# Side-chain recognition between a nanobody and a Fructobacillus DUF2969 protein

The target was a DUF2969 domain-containing protein from Fructobacillus, and the binder was a 125-residue nanobody.

Target sequence: MSKKNQSFAVSLKKEGDLVKVFVDEREIGQIEENQGTFAGTLGKQVVIASAQSEDEALQAMLASYNLYY

Starting nanobody: QVQLVESGGGSVQAGGSLRLSCAASGTTSSIYLMGWFRQAPGKEREGVAALNVESGIKYYADSVKGRFTVSLDNAKNTVYLQMNSLKPEDTALYYCAARTSSNYYSIFGKDYDYWGQGTQVTVSA

Computed backbone of the complex, before any changes:
């Protein structure tokens, strides 16, 4: 099925309204849920402003992260 | 409909390991996300690990990162949770859950569509 062999191990830490996102123990960004939509930020840059799910926001963040590393 | 059956729980000393299994049956091709949750006495159920079946991305709660590994055997429709370096605070009833609907909001939200009955893990000091 998937031809992408990028096996991300993502850790999530919920802190209030934010979910901090870690890859390989490094904090790469965060997700903020606001009334059913999710904004994903990589560092200080918003990667997706209005995802329909946390997973969508995470996938957008990971795609951007993979491009720059 | 999807049915989930956990197995592999038991008692172990701190520092030990256990592997949990979650066998899925029914309309398993509709499963999008498989998750492991746990609930200790007097505490709320919390997410532990999850795996997106399509992308292969694995998610972990901060409290178990580096110690637990989730994996999937698609041929057997079985999800595993390998638990290493177990601590007494890992003692809980562990549940497998599956998500097939579009109405979820978070990876470790409690609105998964299907749940197993749980398997007990007890870690003694």

Residues are numbered sequentially along each chain, without an antibody numbering scheme. All structures and outcomes here were computed, and none was confirmed by experiment.

The starting design lay against a target strand and a neighboring helix. Binder Lys58, Tyr60 and Asp62 formed backbone hydrogen bonds with target Phe8, Val10 and Leu12. On the helix, target Asp55 received hydrogen bonds from binder Tyr32, Asn52 and Tyr59, while target Glu54 bonded to the CDR3 backbone. Binder Ile57, Tyr59, Ile107 and Phe108 covered a nonpolar patch comprising target Val10, Leu12, Leu58 and Leu62. Each candidate was made from, and compared with, the best design so far, called the template.

1. F108Y was disfavored by the calculation. Phe108, in CDR3, had rested on target Leu12, and with tyrosine the complex could not be placed reliably. The added hydroxyl may have been costly to bury beside a leucine, which offers no polar side-chain partner. The template stayed.

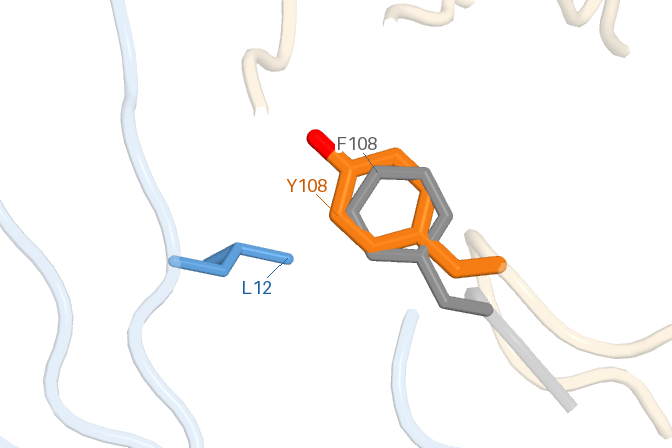
F108Y beside target Leu12, with the old side chain gray, the new one orange and the target blue. Throughout, dashed lines are the polar contacts of just the one model drawn; only those that persist from model to model count as bonds in the text.

2. With Y59K, Y104F and Y105R, predicted affinity fell. In CDR2, Tyr59 had packed against target Val10 and Leu58 and bonded to Asp55. In CDR3, Tyr104 had grazed target Gln52 and Ser53, and Tyr105 had bonded to the Glu54 backbone. No dependable pose emerged. Lysine seemed ill suited to the nonpolar patch, although its effect was not isolated.

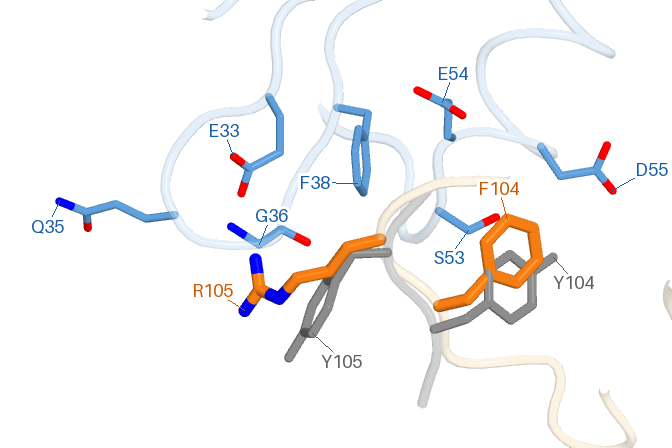
Y104F and Y105R, laid onto the template's pose, near target Phe38, Ser53 and Glu54.

3. Y105F was predicted to be advantageous. This CDR3 position kept its backbone bond to target Glu54 and now packed on Ser53 and Asp55, while binder Ile57 gained contact with target Gln59. Removing the hydroxyl probably let the ring settle closer to the helix. This candidate became the template.

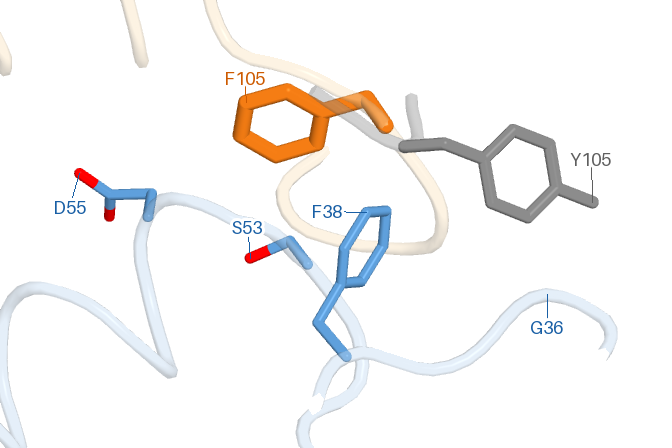
Y105F among target Gly36, Phe38, Ser53 and Asp55.

4. For G56L, Y59H, F105K and I107H, computed binding went down sharply. Binder Gly56 had made a backbone bond to target Ser7, Tyr59 and Ile107 had shared target Leu12, and Phe105 had lain against the helix. The new arrangement was uncertain. Three large hydrophobic side chains had become more polar together, plausibly weakening the packing.

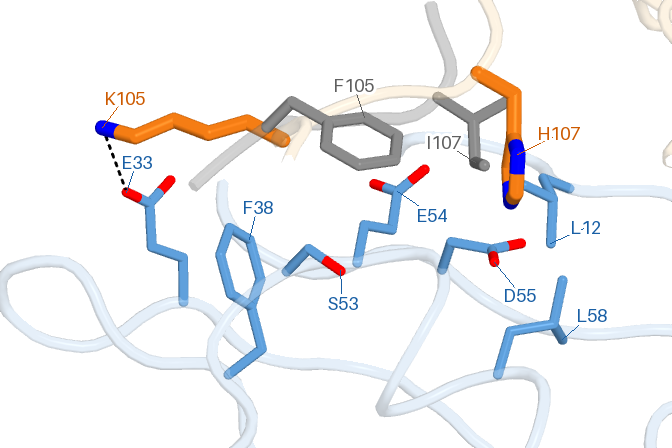
I107H and F105K near target Leu12, Glu54, Asp55 and Leu58.

5. Y32L, Y59R and S102D were computed to be highly unfavorable, with no trustworthy pose. Tyr32, in CDR1, and Tyr59 had both bonded to target Asp55, whereas binder Ser102 had only brushed target Ser53. Leucine cannot replace a hydroxyl, and arginine, though a possible partner for aspartate, would bring charge onto the nonpolar patch.

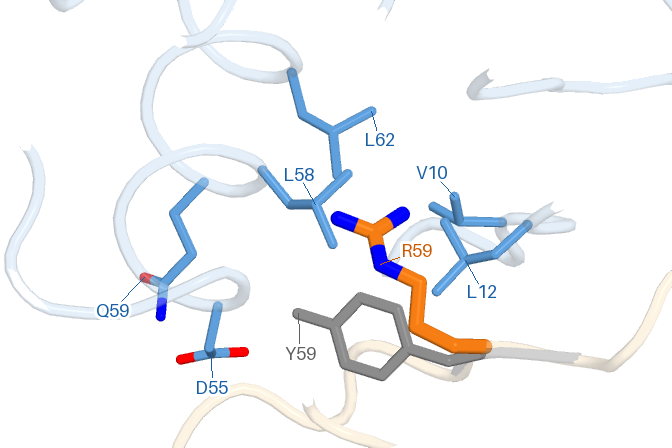
Y59R, laid onto the template's pose, near target Val10, Leu12, Asp55 and Leu58.

6. The combination Y32L, N52W, Y59F and I107S was strongly disfavored. It replaced all three binder side chains bonded to target Asp55 and shortened the isoleucine that had packed on target Leu12. The calculation found no convincing complex, perhaps because a carboxylate is expensive to cover without hydrogen-bond donors.

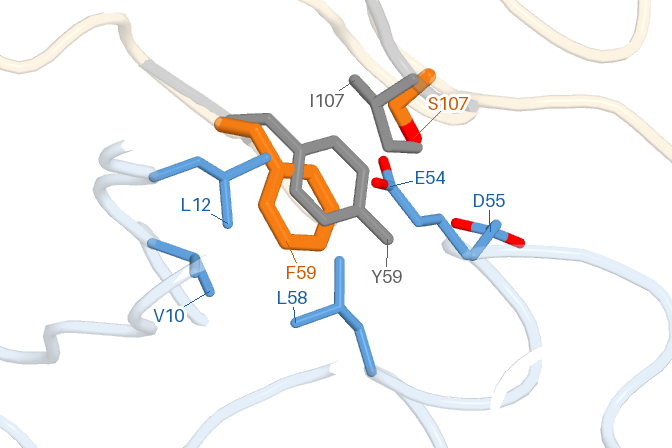
Y59F and I107S, laid onto the template's pose, near target Leu12, Asp55 and Leu58.

7. Predicted affinity fell steeply with S55R, F105I and F108Y. Binder Ser55, in CDR2, had made only glancing contact with target Ser7 and Gln59, but the two phenylalanines had packed on the helix and on target Leu12. The pose was unresolved. F108Y had been unfavorable alone and probably contributed again.

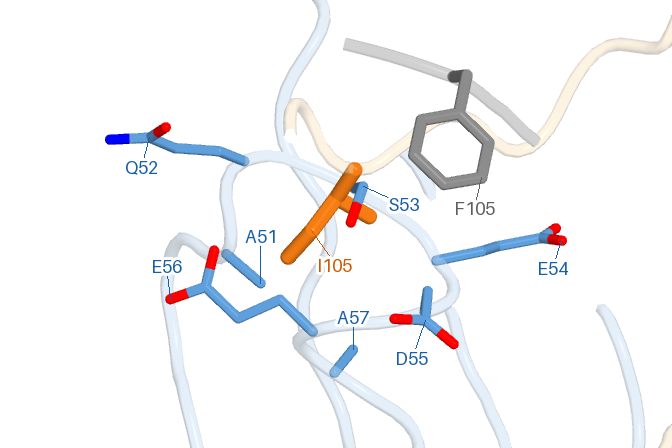
F105I, laid onto the template's pose, beside target Ser53, Glu54 and Asp55.

8. Y32W, G56S, Y59I and N103R were predicted to be very damaging. Both tyrosine hydroxyls serving target Asp55 disappeared, and the other mutations altered the glycine bonded to target Ser7 and the CDR3 asparagine resting on target Gln52. Without a reliable pose, the loss could not be apportioned.

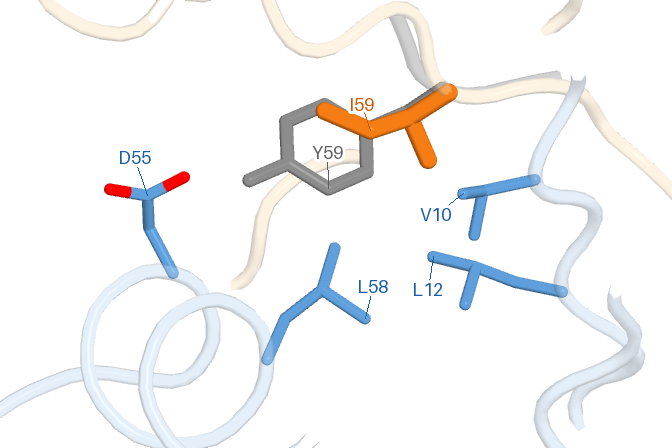
Y59I near target Val10, Leu12, Asp55 and Leu58.

9. L33A, T100R, Y104R and S106G sent computed binding far down and left the pose in doubt. Binder Leu33 and Thr100 had no steady target contact, Ser106 lightly touched target Glu33, Phe38 and Glu54, and Tyr104 bonded to the Gln52 backbone. These sparse contacts explained little; a change in CDR3 shape was possible.

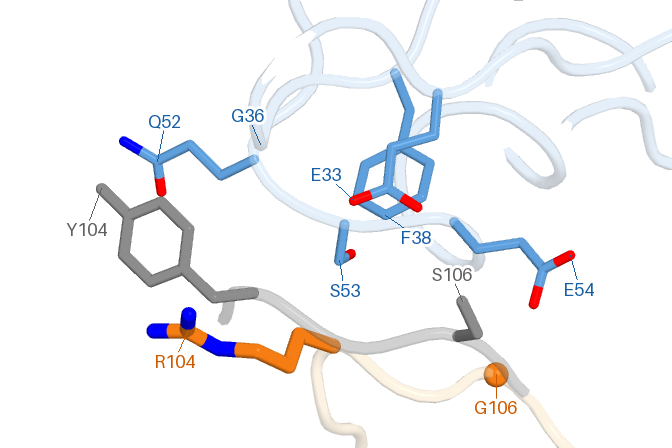
Y104R and S106G near target Glu33, Phe38, Gln52 and Glu54.

10. F105P was computed to be unfavorable. Proline kept the backbone bond to target Glu54 but packed on Phe38 instead of Ser53 and Asp55. Binder Tyr32, Gly56 and Ile57 also lost contacts, suggesting that the smaller, backbone-constraining ring shifted the wider interface. Phe105 was retained.

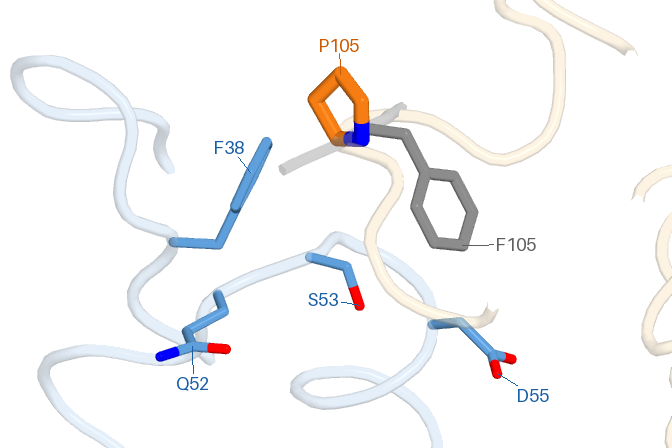
F105P among target Phe38, Gln52, Ser53 and Asp55.

11. With L33F, E54D, K58A and N103G, predicted affinity rose. Phe33 reached target Asp55 from CDR1, where leucine had made no steady contact, and binder Asp54 remained clear of the target. Ala58 kept the backbone bond to target Val10 but not Phe8, and Gly103 only skimmed target Gln52 and Ser53. Next door, Tyr104 gained a hydrogen bond to target Glu33 and packing on Gly36 and Phe38, possibly because glycine freed the loop. Although binder Tyr32 and Gly56 lost their contacts, all four mutations entered the template.

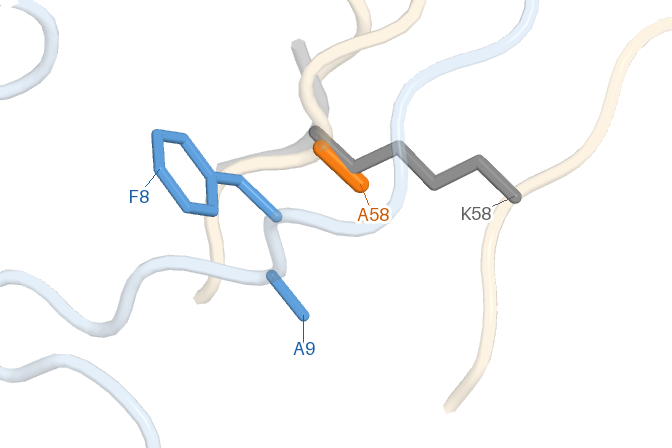
K58A beside target Phe8 and Ala9.

12. F33L, G103N and F105P were heavily disfavored. Leu33 and Asn103 made no steady target contact, and Pro105 again lay on target Phe38. Binder Tyr32 and Tyr59 recovered bonds to target Asp55, but Tyr104 lost target Glu33 and Gly36. The recovered bonds apparently could not offset the other changes.

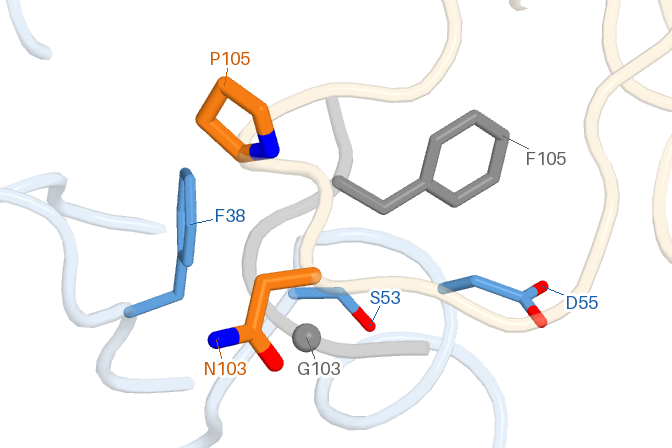
F105P and G103N near target Phe38, Ser53 and Asp55.

13. Y59S alone lowered predicted affinity greatly, and no credible pose remained. In this template, Tyr59 had packed on target Val10, Leu12 and Leu58. Serine kept a hydroxyl but lacked the ring, so the result pointed to a need for bulk between the strand and the helix.

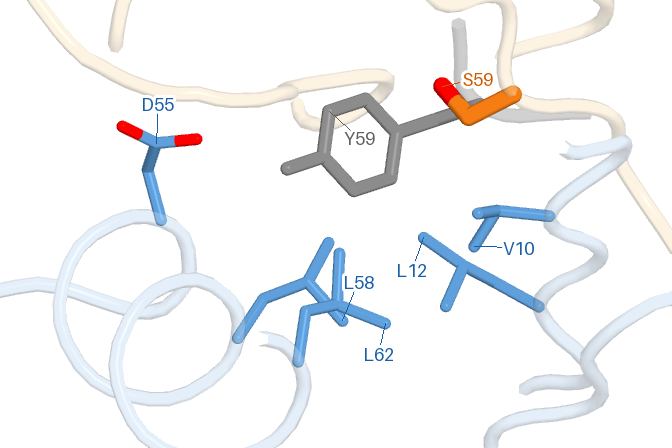
Y59S near target Val10, Leu12, Asp55 and Leu58.

14. F33M, M34V and F105P were predicted to be severely damaging. Binder Met33 scarcely reached target Asp55, position 34 stayed out of contact, and Pro105 packed on target Phe38. Once more, binder Tyr32 and Tyr59 regained bonds to target Asp55 while Tyr104 lost target Glu33 and Gly36, this time despite the presence of Gly103.

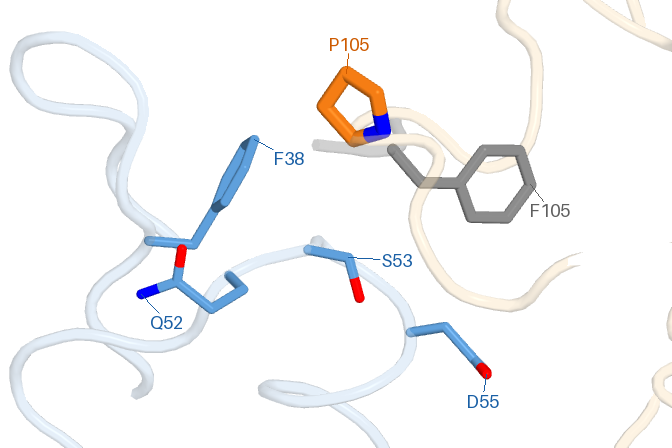
F105P near target Phe38, Gln52, Ser53 and Asp55.

15. After the single reversion G103N, computed binding went down markedly. Neither residue did more than graze the target around Gln52. However, binder Tyr104 left target Phe38 and bonded to the Gln52 backbone, while Tyr32 and Tyr59 regained bonds to target Asp55. In this template, glycine probably mattered by allowing its neighbor to pack, and it was kept.

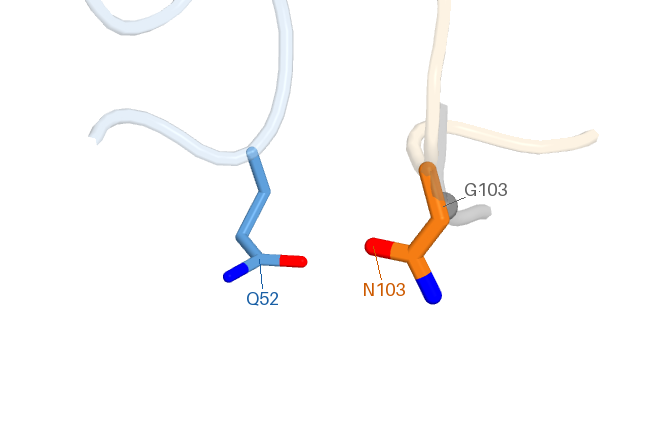
G103N beside target Gln52.

16. T28Y, S55A and S106R were favored by the calculation. Tyr28, in CDR1, stayed away from the target, and Ala55 just touched target Gln59. Arg106 exchanged the serine's hydrogen bond to target Glu54 for packing on Phe38 and Glu54. Binder Tyr32 regained target Asp55 and Lys65 reached target Glu25, although Ile57 lost target Phe8. A long, positive side chain plausibly suited this aromatic and acidic surface, but it was not tested alone. All three were carried forward.

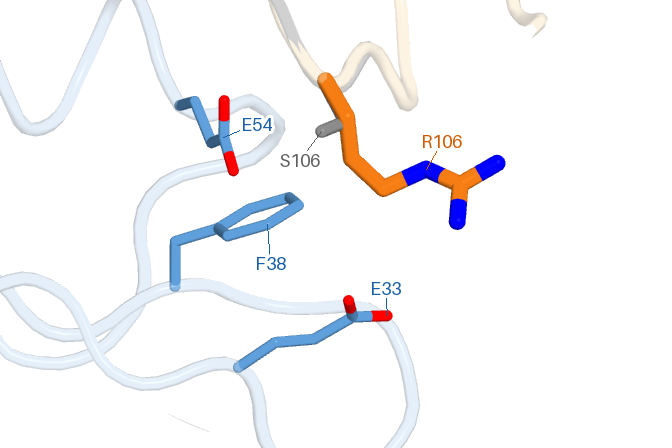
S106R among target Glu33, Phe38 and Glu54.

17. G103N, F105P and R106S were computed to be strongly unfavorable. Asn103 had no steady contact, Pro105 lay on target Phe38, and Ser106 gave up the arginine's packing. Binder Tyr32 lost target Asp55, and Tyr104 lost its bond to target Glu33. New CDR2 contacts with target Phe8 and Gln59 seemingly did not compensate.

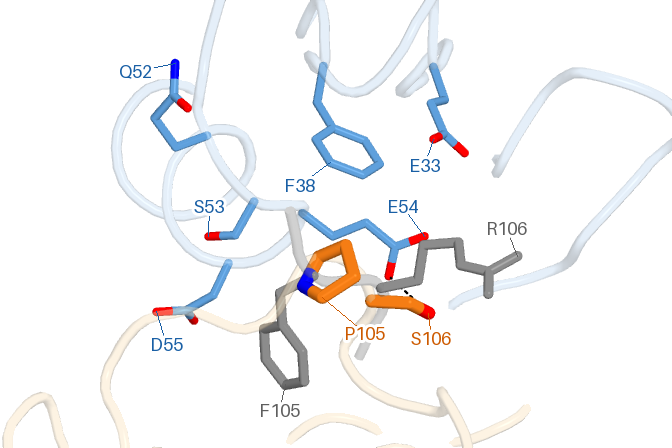
F105P and R106S near target Glu33, Phe38, Glu54 and Asp55.

18. I57F caused a large fall in predicted affinity. Ile57, in CDR2, had packed on target Leu62. Phenylalanine touched target Val10, Val23, Leu62, Tyr65 and Asn66, but with the nanobody in a different pose. The ring may not have fitted the original arrangement, and its broader contact brought no net benefit.

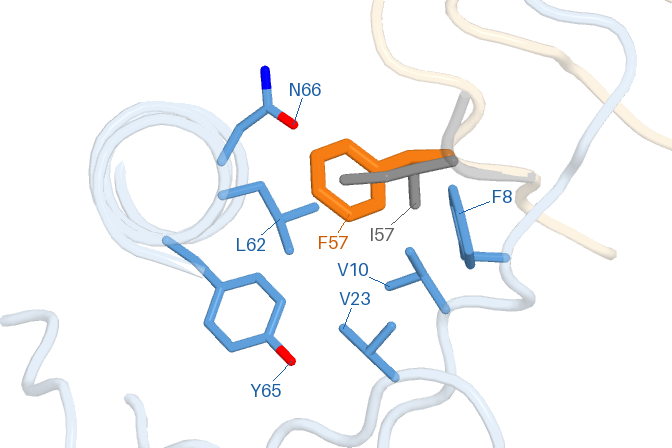
I57F, with the template laid onto the new pose, among target Val10, Val23, Leu62, Tyr65 and Asn66.

19. N52R, F105N, R106K and I107H were predicted to be highly damaging. Binder Asn52 had bonded to target Asp55, while the three CDR3 residues had gripped Glu54 and packed on Phe38 and Leu12. No reliable pose was obtained. Lost hydrophobic packing was a possible cause, though no mutation could be singled out.

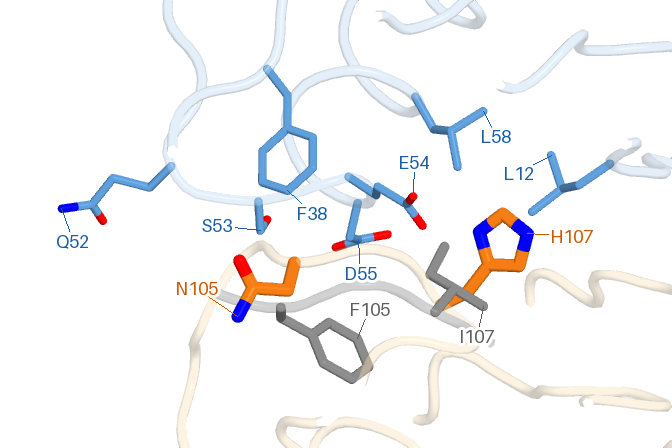
I107H and F105N, laid onto the template's pose, near target Leu12, Phe38, Glu54 and Asp55.

Candidate 16 was the best design overall, carrying T28Y, L33F, E54D, S55A, K58A, N103G, Y105F and S106R. Its predicted binding was far better than that of the starting design, and its interface was modelled with moderate confidence.

Final nanobody: QVQLVESGGGSVQAGGSLRLSCAASGTYSSIYFMGWFRQAPGKEREGVAALNVDAGIAYYADSVKGRFTVSLDNAKNTVYLQMNSLKPEDTALYYCAARTSSGYFRIFGKDYDYWGQGTQVTVSA

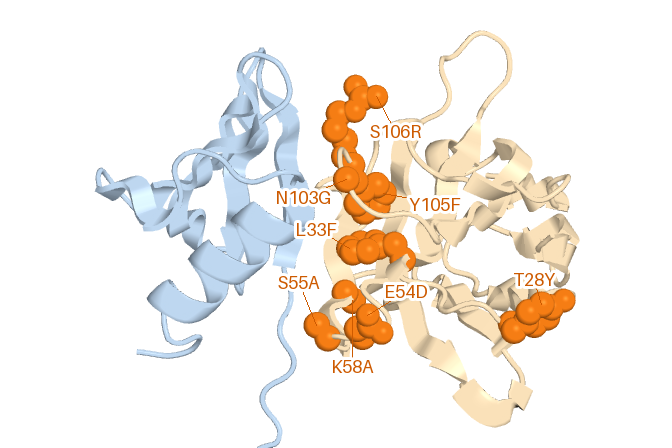
The final complex, with the target pale blue, the binder pale orange and the side chains differing from the start as orange spheres.

The predictions favored backbone pairing of binder Tyr60 with the target strand, together with close nonpolar coverage of target Val10, Leu12, Leu58 and Leu62. That coverage came from a large ring at binder position 59, isoleucines at 57 and 107, and phenylalanine at 108. On the helix, target Asp55 was served by the donors Tyr32 and Asn52 and the ring of Phe33, while target Glu54 bonded to the backbone of Phe105 and Ile107. Target Glu33 and Phe38 suited Tyr104, apparently positioned by a flexible Gly103, with the long Arg106 also lying on Phe38. The evidence for Tyr32, Phe33, Asn52, Tyr104, Arg106 and Ile107 came only from contacts and combined mutations.

Single mutations argued against serine at binder position 59, phenylalanine at 57, asparagine in place of Gly103, proline at 105, and a ring hydroxyl at 105 or 108. Combinations that brought polar or charged side chains onto the nonpolar patch were also disfavored, and extra hydrogen bonds to target Asp55 did not rescue candidates in which Tyr104 lost its packing.